# Working around W11: a design review for a Nocardia endonuclease-like domain

The residue that gives this site its character is a tryptophan in a loop, with acidic residues on one side and a greasy strand on the other. It belongs to a putative restriction endonuclease domain-containing protein from Nocardia, and the binder is a 65-residue minibinder. Every structure and every binding outcome here comes from a prediction model; nothing has been measured at the bench.

Target sequence: MLKPAAGAGRWTAADLDGLPENGLRYEVLNGLLVVNAVPKPRHQMLIQRLVRVLDDAAPSKFVVLEGVGVLIMADEPIPDVIIATGPIPWDARGIPVEQIQLAVEVVSDSTTLQDRMVKPVLYAEARIPAYWRFEINSFKGRLPGEELPVLFAHVLGSDNTYEQTHRVPAGEKVTLRSPFDVTIDPAALLP

Starting binder sequence: MSDFLSDDARRIMREFAELIAFLRERARRRYDSEGDYVFRVIMIDNGGDLTFIVGPPVPASEADR

Structure prediction before any mutation:
């Protein structure tokens, strides 16, 4: 995976201050600056509907946000959706990783191998307790008859790696319990 | 044959060029160097959806280390 050599310089979350506001999304992953266009409407629709589902189910101590940076030492990924607790620093650039209970990624056609491999490792090493991935387009390893989108839900294991707890195709309901009880059918998240 | 990139891809490439100019100034101030810098850039083109991965600047004198 791409990352700076040991002892080389790195980009940091602070370097994101003052970057052009030109319709690009900026992340820092392992000292690398990752630049994407904003997500397409299908991707955004899933995010919007997921936020509503999570927010409707959330106990009052949980805050559901989309498109907010997560501060992991000098890095700053931007998960598509997060759930945070504790006093939210509403005016900061991002939320400290210690406050994050769930990170969600919605994989699109533009997602790189690094995004699928780098972000889960980064989140697990930062000890985010839960990680969900949605696949909205056909993907390698899709099972026969498995309808899109597919939700892969994970919880952090004792070795600081994610353990998949659920694989939920569209049309199946699941009640997930981390960070709180929520019932999801992925079919309801896309038109 | 003059437009093998989509309109979205061309727009994103222009915006990326502006970003690069900005990052070059940051590198000059950060390293206080008079020489050229090397930025390693990987562009991933997935049907007009572009991702750029930009490595930190390295002075050209150190780029092969």

The tryptophan is W11 of the target. In the starting model, the binder's L23, F39, P56 and P57 pack against it. Binder helix 1 also runs past target residues D15, L19 and L24, with R26 and R30 reaching D15. Binder strand 2 pairs with the target strand around L33 and V35, while N46 and D49 face the target loop at D109 and S110. Each round below changes the parent, the best design at that point.

## The greasy contacts: L2, L19 and the V35 strand

The first round tests I to P at position 42, in strand 1. The P42 variant binds the target worse, probably, so the parent stays. I42 packs on the target's L2; with P42 the model no longer settles on a dependable arrangement here. Proline generally disrupts strands, which is a likely reason.

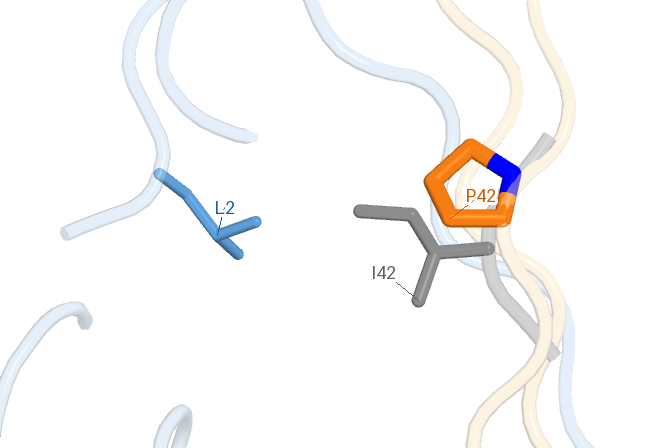
Close-up of I to P at position 42 near target residue L2, with the old side chain gray, the new one orange and the target blue. Only one of the repeated predictions is pictured each time, with dashes for its possible hydrogen bonds; the discussion ignores those that don't recur across predictions.

The next round takes F to P at position 22, in helix 1. If this mutation is tested, it should come out behind the parent, which is kept. F22 packs on the target's G18, L19 and P20, whereas P22 keeps only L19. Nearby, E15 also loses its contacts with N22 and L24. Proline is both smaller than phenylalanine and a poor fit within a helix, and either could contribute.

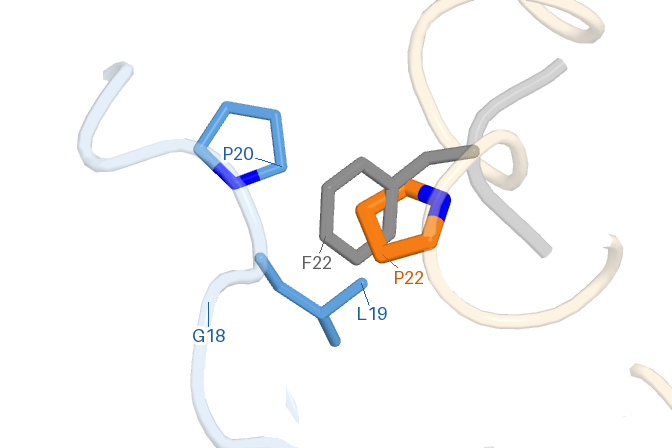
Close-up of F to P at position 22, with target residues G18, L19 and P20.

L to N at position 50, in strand 2, follows. The variant's predicted affinity for the target decreases, and the parent is unchanged. L50 only grazes the target's V35, N36 and A37, and N50 does much the same while also coming near S110. The contacts don't explain the loss.

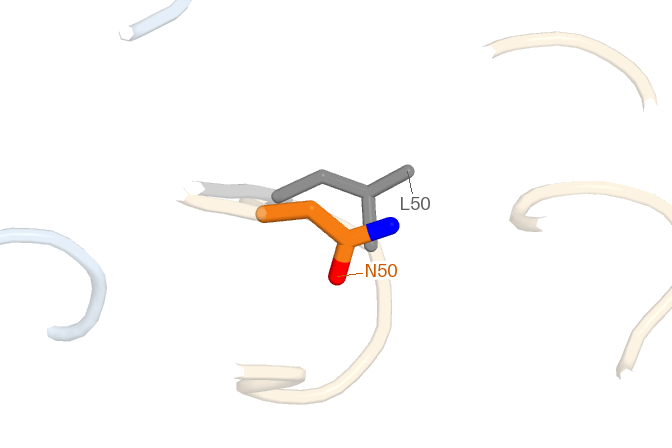
Close-up of L to N at position 50, where no target residue is close enough to be drawn.

Further along strand 2, the mutation is I to N at position 53. Modelled in complex with the target, this variant is seemingly a weaker binder, and the parent stays. I53 packs on the target's L2, L32 and V34. N53 makes only light contact with L33, V34 and Q114, and the binder's L23 loses its packing on L33. A polar amide probably suits this hydrophobic patch poorly.

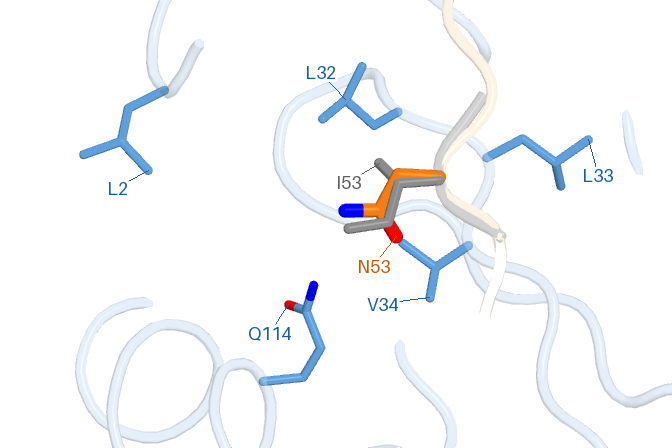
Close-up of I to N at position 53, with target residues L2, L32, L33, V34 and Q114.

## The helix and the charged rim: A37, D15 and K40

Early in helix 1, the mutation is I to L at position 12. Affinity for the target, with the parent as reference, is predicted to be maintained, and the parent is kept. I12 packs on the target's A37; L12 keeps that contact and adds L24. The two side chains are similar in size and greasiness, which fits a level result. The binder's I42 loses its L2 contact here without a predicted penalty.

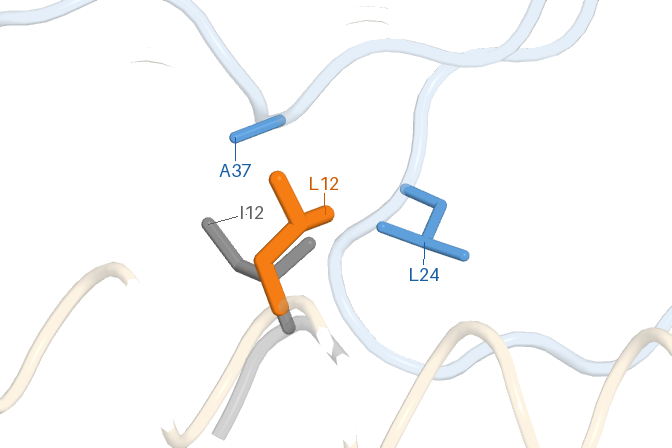
Close-up of I to L at position 12, with target residues L24 and A37.

R to Q at position 26, also in helix 1, comes next. The variant binds the target about equally well, probably, and doesn't replace the parent. R26 hydrogen-bonds to the backbone of the target's D15 and D17 and packs on D15. Q26 gives that up and packs on W11 instead. The new contact may offset the lost ones.

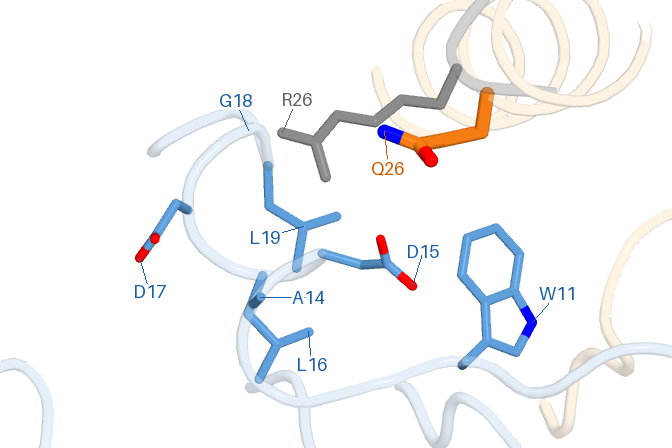
Close-up of R to Q at position 26, with target residues W11, A14, D15, L16, D17, G18 and L19.

At the start of strand 2, the mutation is D to S at position 49. If tested, it should come out level with the parent, which remains. D49 forms a salt bridge with the target's K40 and packs on S110. S49 loses the bridge and only brushes S110, and the binder's N46 drops its hydrogen bond to the D109 backbone. The bridge may therefore add little.

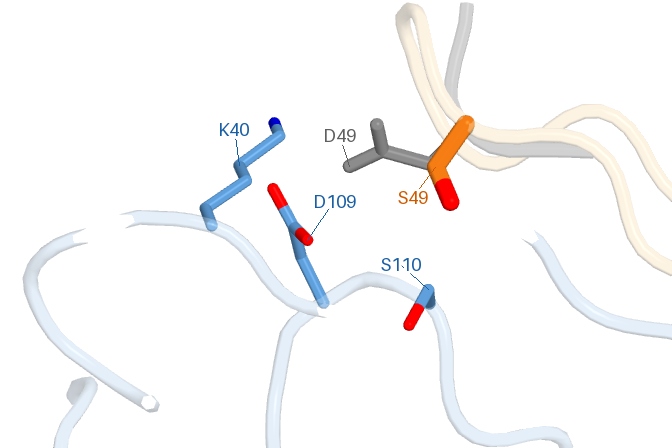
Close-up of D to S at position 49, with target residues K40, D109 and S110.

Back on helix 1, the mutation is E to Q at position 18. The variant's predicted affinity is maintained, and the parent stands. E18 makes slight contact with the target's N22, while Q18 makes no steady contact. With so little at stake at the interface, a neutral result is unsurprising.

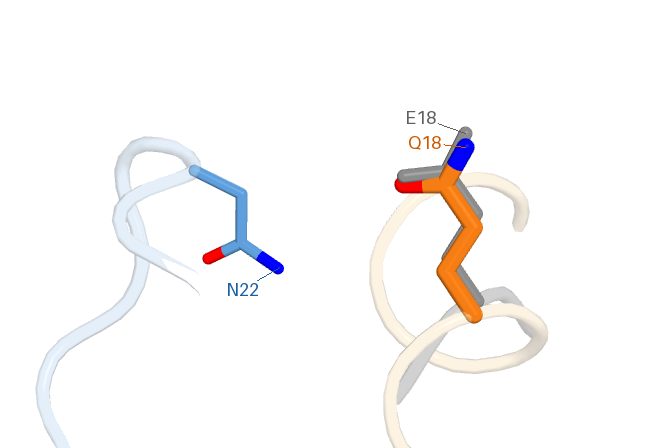
Close-up of E to Q at position 18, with target residue N22.

Position 26 returns with R to N. Modelled in complex with the target, this variant is seemingly no different as a binder, and the parent is retained. R26's hydrogen bonds to the D15 and D17 backbone disappear; N26 packs on W11 and hydrogen-bonds to D15 itself. As with Q26, a shorter polar side chain seems able to find substitute contacts in this parent.

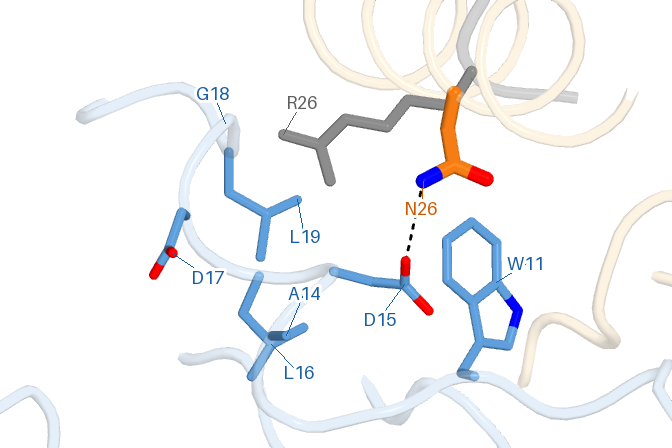
Close-up of R to N at position 26, with target residues W11, A14, D15, L16, D17, G18 and L19.

Position 49 also returns, with D to E. Affinity following this mutation is predicted to hold level with the parent, which is kept. E49 preserves the salt bridge with the target's K40 and adds hydrogen bonds to S108 and S110. These richer contacts bring no predicted gain, so contact with this loop is a weak guide to ranking.

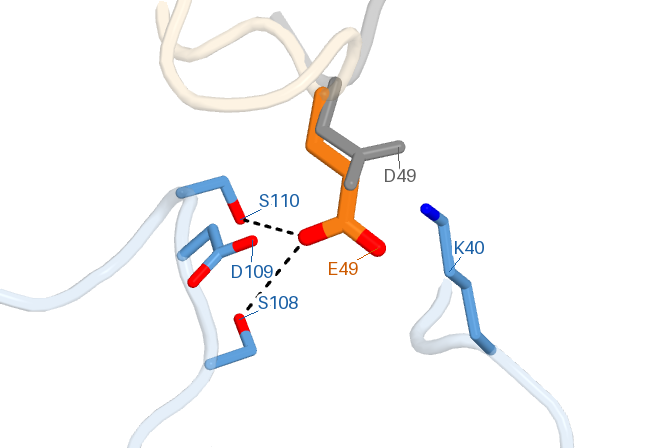
Close-up of D to E at position 49, with target residues K40, S108, D109 and S110.

## The hydrophobic stretch from L24 to V35

F to Y at position 16, in helix 1, is the next change. The variant binds the target about equally well, probably, and the parent stays. F16 lies lightly against the target's L24, and Y16 packs on it more fully, though the binder's E15 loses N22 and L24. Keeping an aromatic ring probably preserves most of what this position offers.

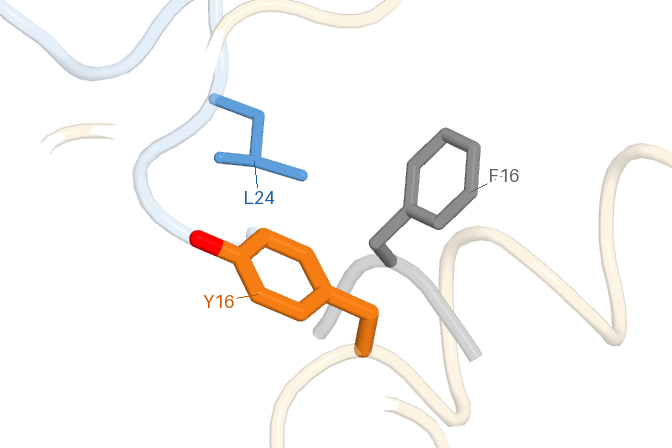
Close-up of F to Y at position 16, with target residue L24.

In strand 2, the mutation is F to H at position 52. If tested, it should come out behind the parent, which is unchanged. The backbone pairing between position 52 and the target's V35 survives, but the binder's T51 stops packing on N36. Histidine is more polar than phenylalanine, which may cost something here, though the contacts alone don't settle it.

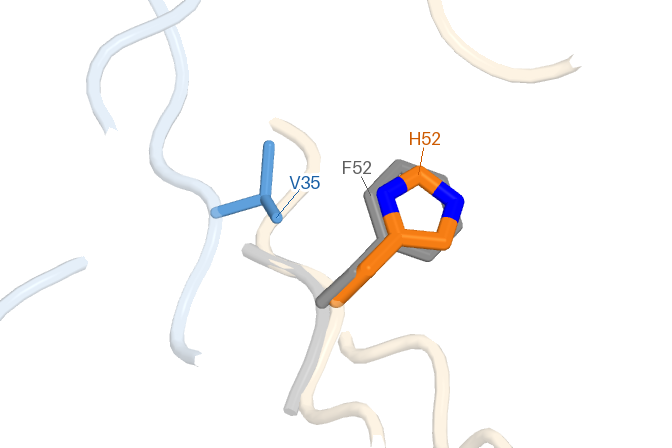
Close-up of F to H at position 52, with target residue V35.

Position 53 is revisited with I to K. The variant's predicted affinity decreases, and the parent remains. The packing of I53 on the target's L2, L32 and V34 gives way to light touches on L33, V34 and Q114, much as with N53. A charged side chain probably fits this greasy surface no better than a polar one.

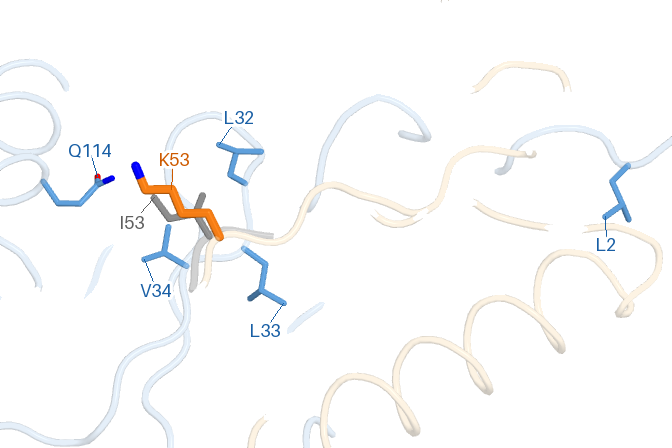
Close-up of I to K at position 53, with target residues L2, L32, L33, V34 and Q114.

## The helix face again: A37, G23 and D15

Position 12 is changed once more, this time I to T. Modelled in complex with the target, this variant is seemingly a much stronger binder, and it becomes the new parent. I12 packs on the target's A37, while T12 touches A37 and L24 only lightly. The binder's E15 gains a hydrogen bond to the G23 backbone, but L23, R26 and P56 each lose a contact. This balance doesn't explain so large a gain.

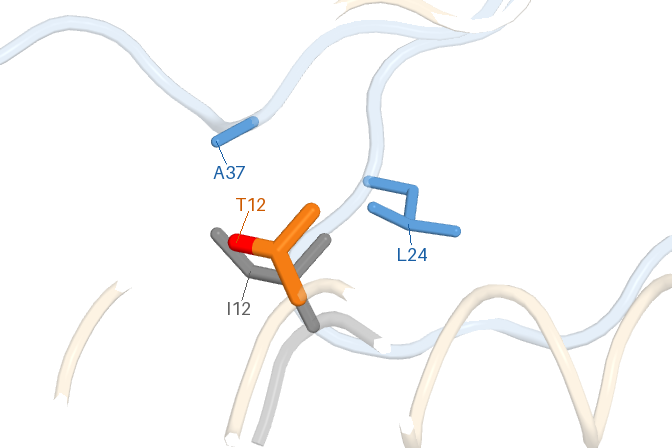
Close-up of I to T at position 12, with target residues L24 and A37.

With T12 in place, R to Q at position 26 is tried again. Affinity following the mutation is predicted to decrease relative to the new parent, which is kept. Q26 packs on the target's W11 and retains a hydrogen bond to the D15 backbone, but loses the one to D17. Losing a positive charge beside D15 and D17 may matter more in this parent; the same swap was neutral before.

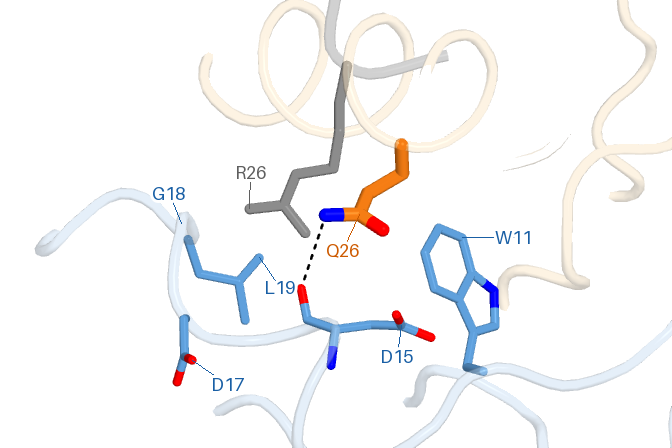
Close-up of R to Q at position 26 in the T12 parent, with target residues W11, D15, D17, G18 and L19.

A to E at position 21, in helix 1, is next. The variant binds the target about equally well, probably, so the parent stays. Neither A21 nor E21 makes steady contact with the target, which fits the neutral result.

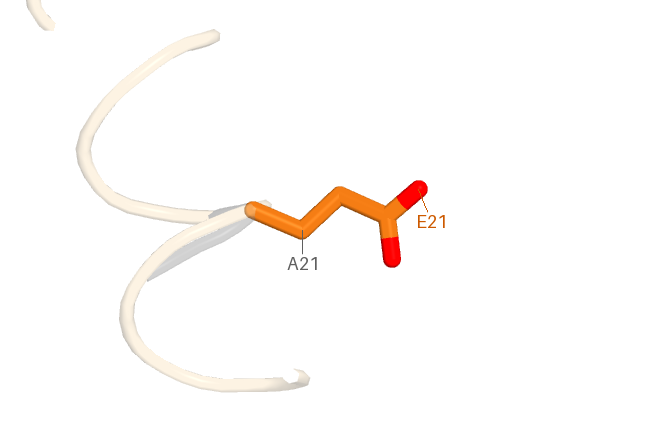
Close-up of A to E at position 21, where no target residue is close enough to be drawn.

Position 16 now goes from F to E. If tested, this variant should come out far behind the parent, which is retained. F16 sits lightly against the target's L24 and V35; E16 has no steady contact, and the neighboring E15 loses N22 and G23. A negative charge is probably a poor match for this hydrophobic spot.

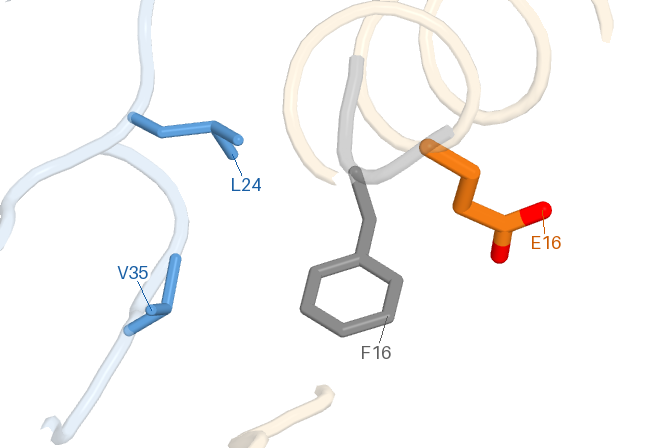
Close-up of F to E at position 16, with target residues L24 and V35.

## The loop at D109 and S110

In strand 1, the mutation is N to A at position 46. The variant's predicted affinity increases, and it becomes the parent. N46 hydrogen-bonds to the backbone of the target's D109 and packs on that residue. A46 loses the hydrogen bond but packs on both D109 and S110, and the binder's I44 now packs on S110 too. A small nonpolar side chain may suit this close contact, even though D49 loses its salt bridge with K40.

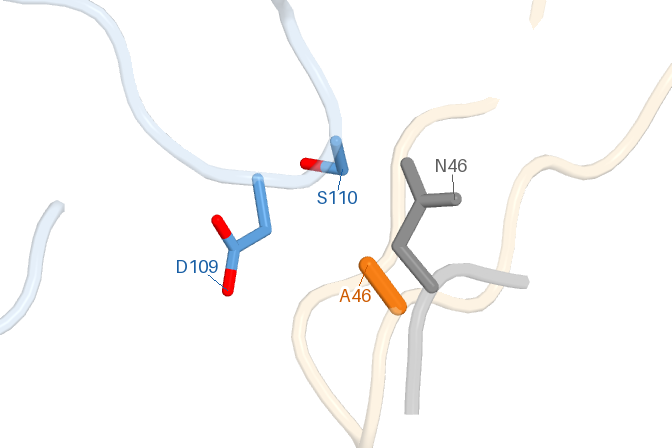
Close-up of N to A at position 46, with target residues D109 and S110.

## The best design

The overall best carries T12 and A46, and is predicted to bind far better than the starting design.

Best binder sequence: MSDFLSDDARRTMREFAELIAFLRERARRRYDSEGDYVFRVIMIDAGGDLTFIVGPPVPASEADR

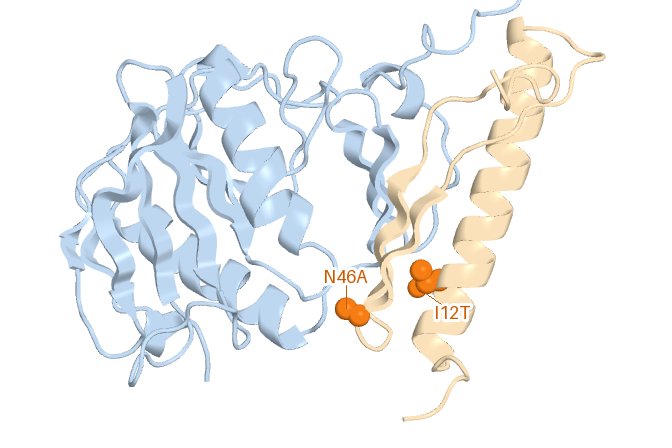
The whole complex, with the target pale blue, the binder pale orange and the side chains that differ from the start shown as orange spheres.

## What this target wants from a binder

The predictions favor a binder that keeps its greasy residues against the target's hydrophobic strand. Position 53 needs a hydrophobic side chain facing L32 and its neighbors, since both N and K rank worse. Position 52 favors phenylalanine over histidine beside V35. Position 16 wants an aromatic ring near L24 and V35: tyrosine holds level, while glutamate is heavily penalized.

On the helix, phenylalanine at 22 serves the G18 to P20 turn better than proline, and proline is also best avoided in the strand at 42. Threonine at 12 is strongly favored over isoleucine, with leucine no improvement, though the reason remains open. Arginine at 26 is the safer choice beside D15 and D17, but its advantage appears only with T12 present.

At the D109 and S110 loop, alanine at 46 is favored over asparagine. Position 49 tolerates D, S or E, so a salt bridge to K40 isn't worth pursuing for its own sake. Positions 18 and 21 also look permissive, at least for the single change tried at each.

The residues around W11, namely L23, F39, P56 and P57, were never varied. Their steady packing in the model is a reason to keep them, not proof that they are optimal.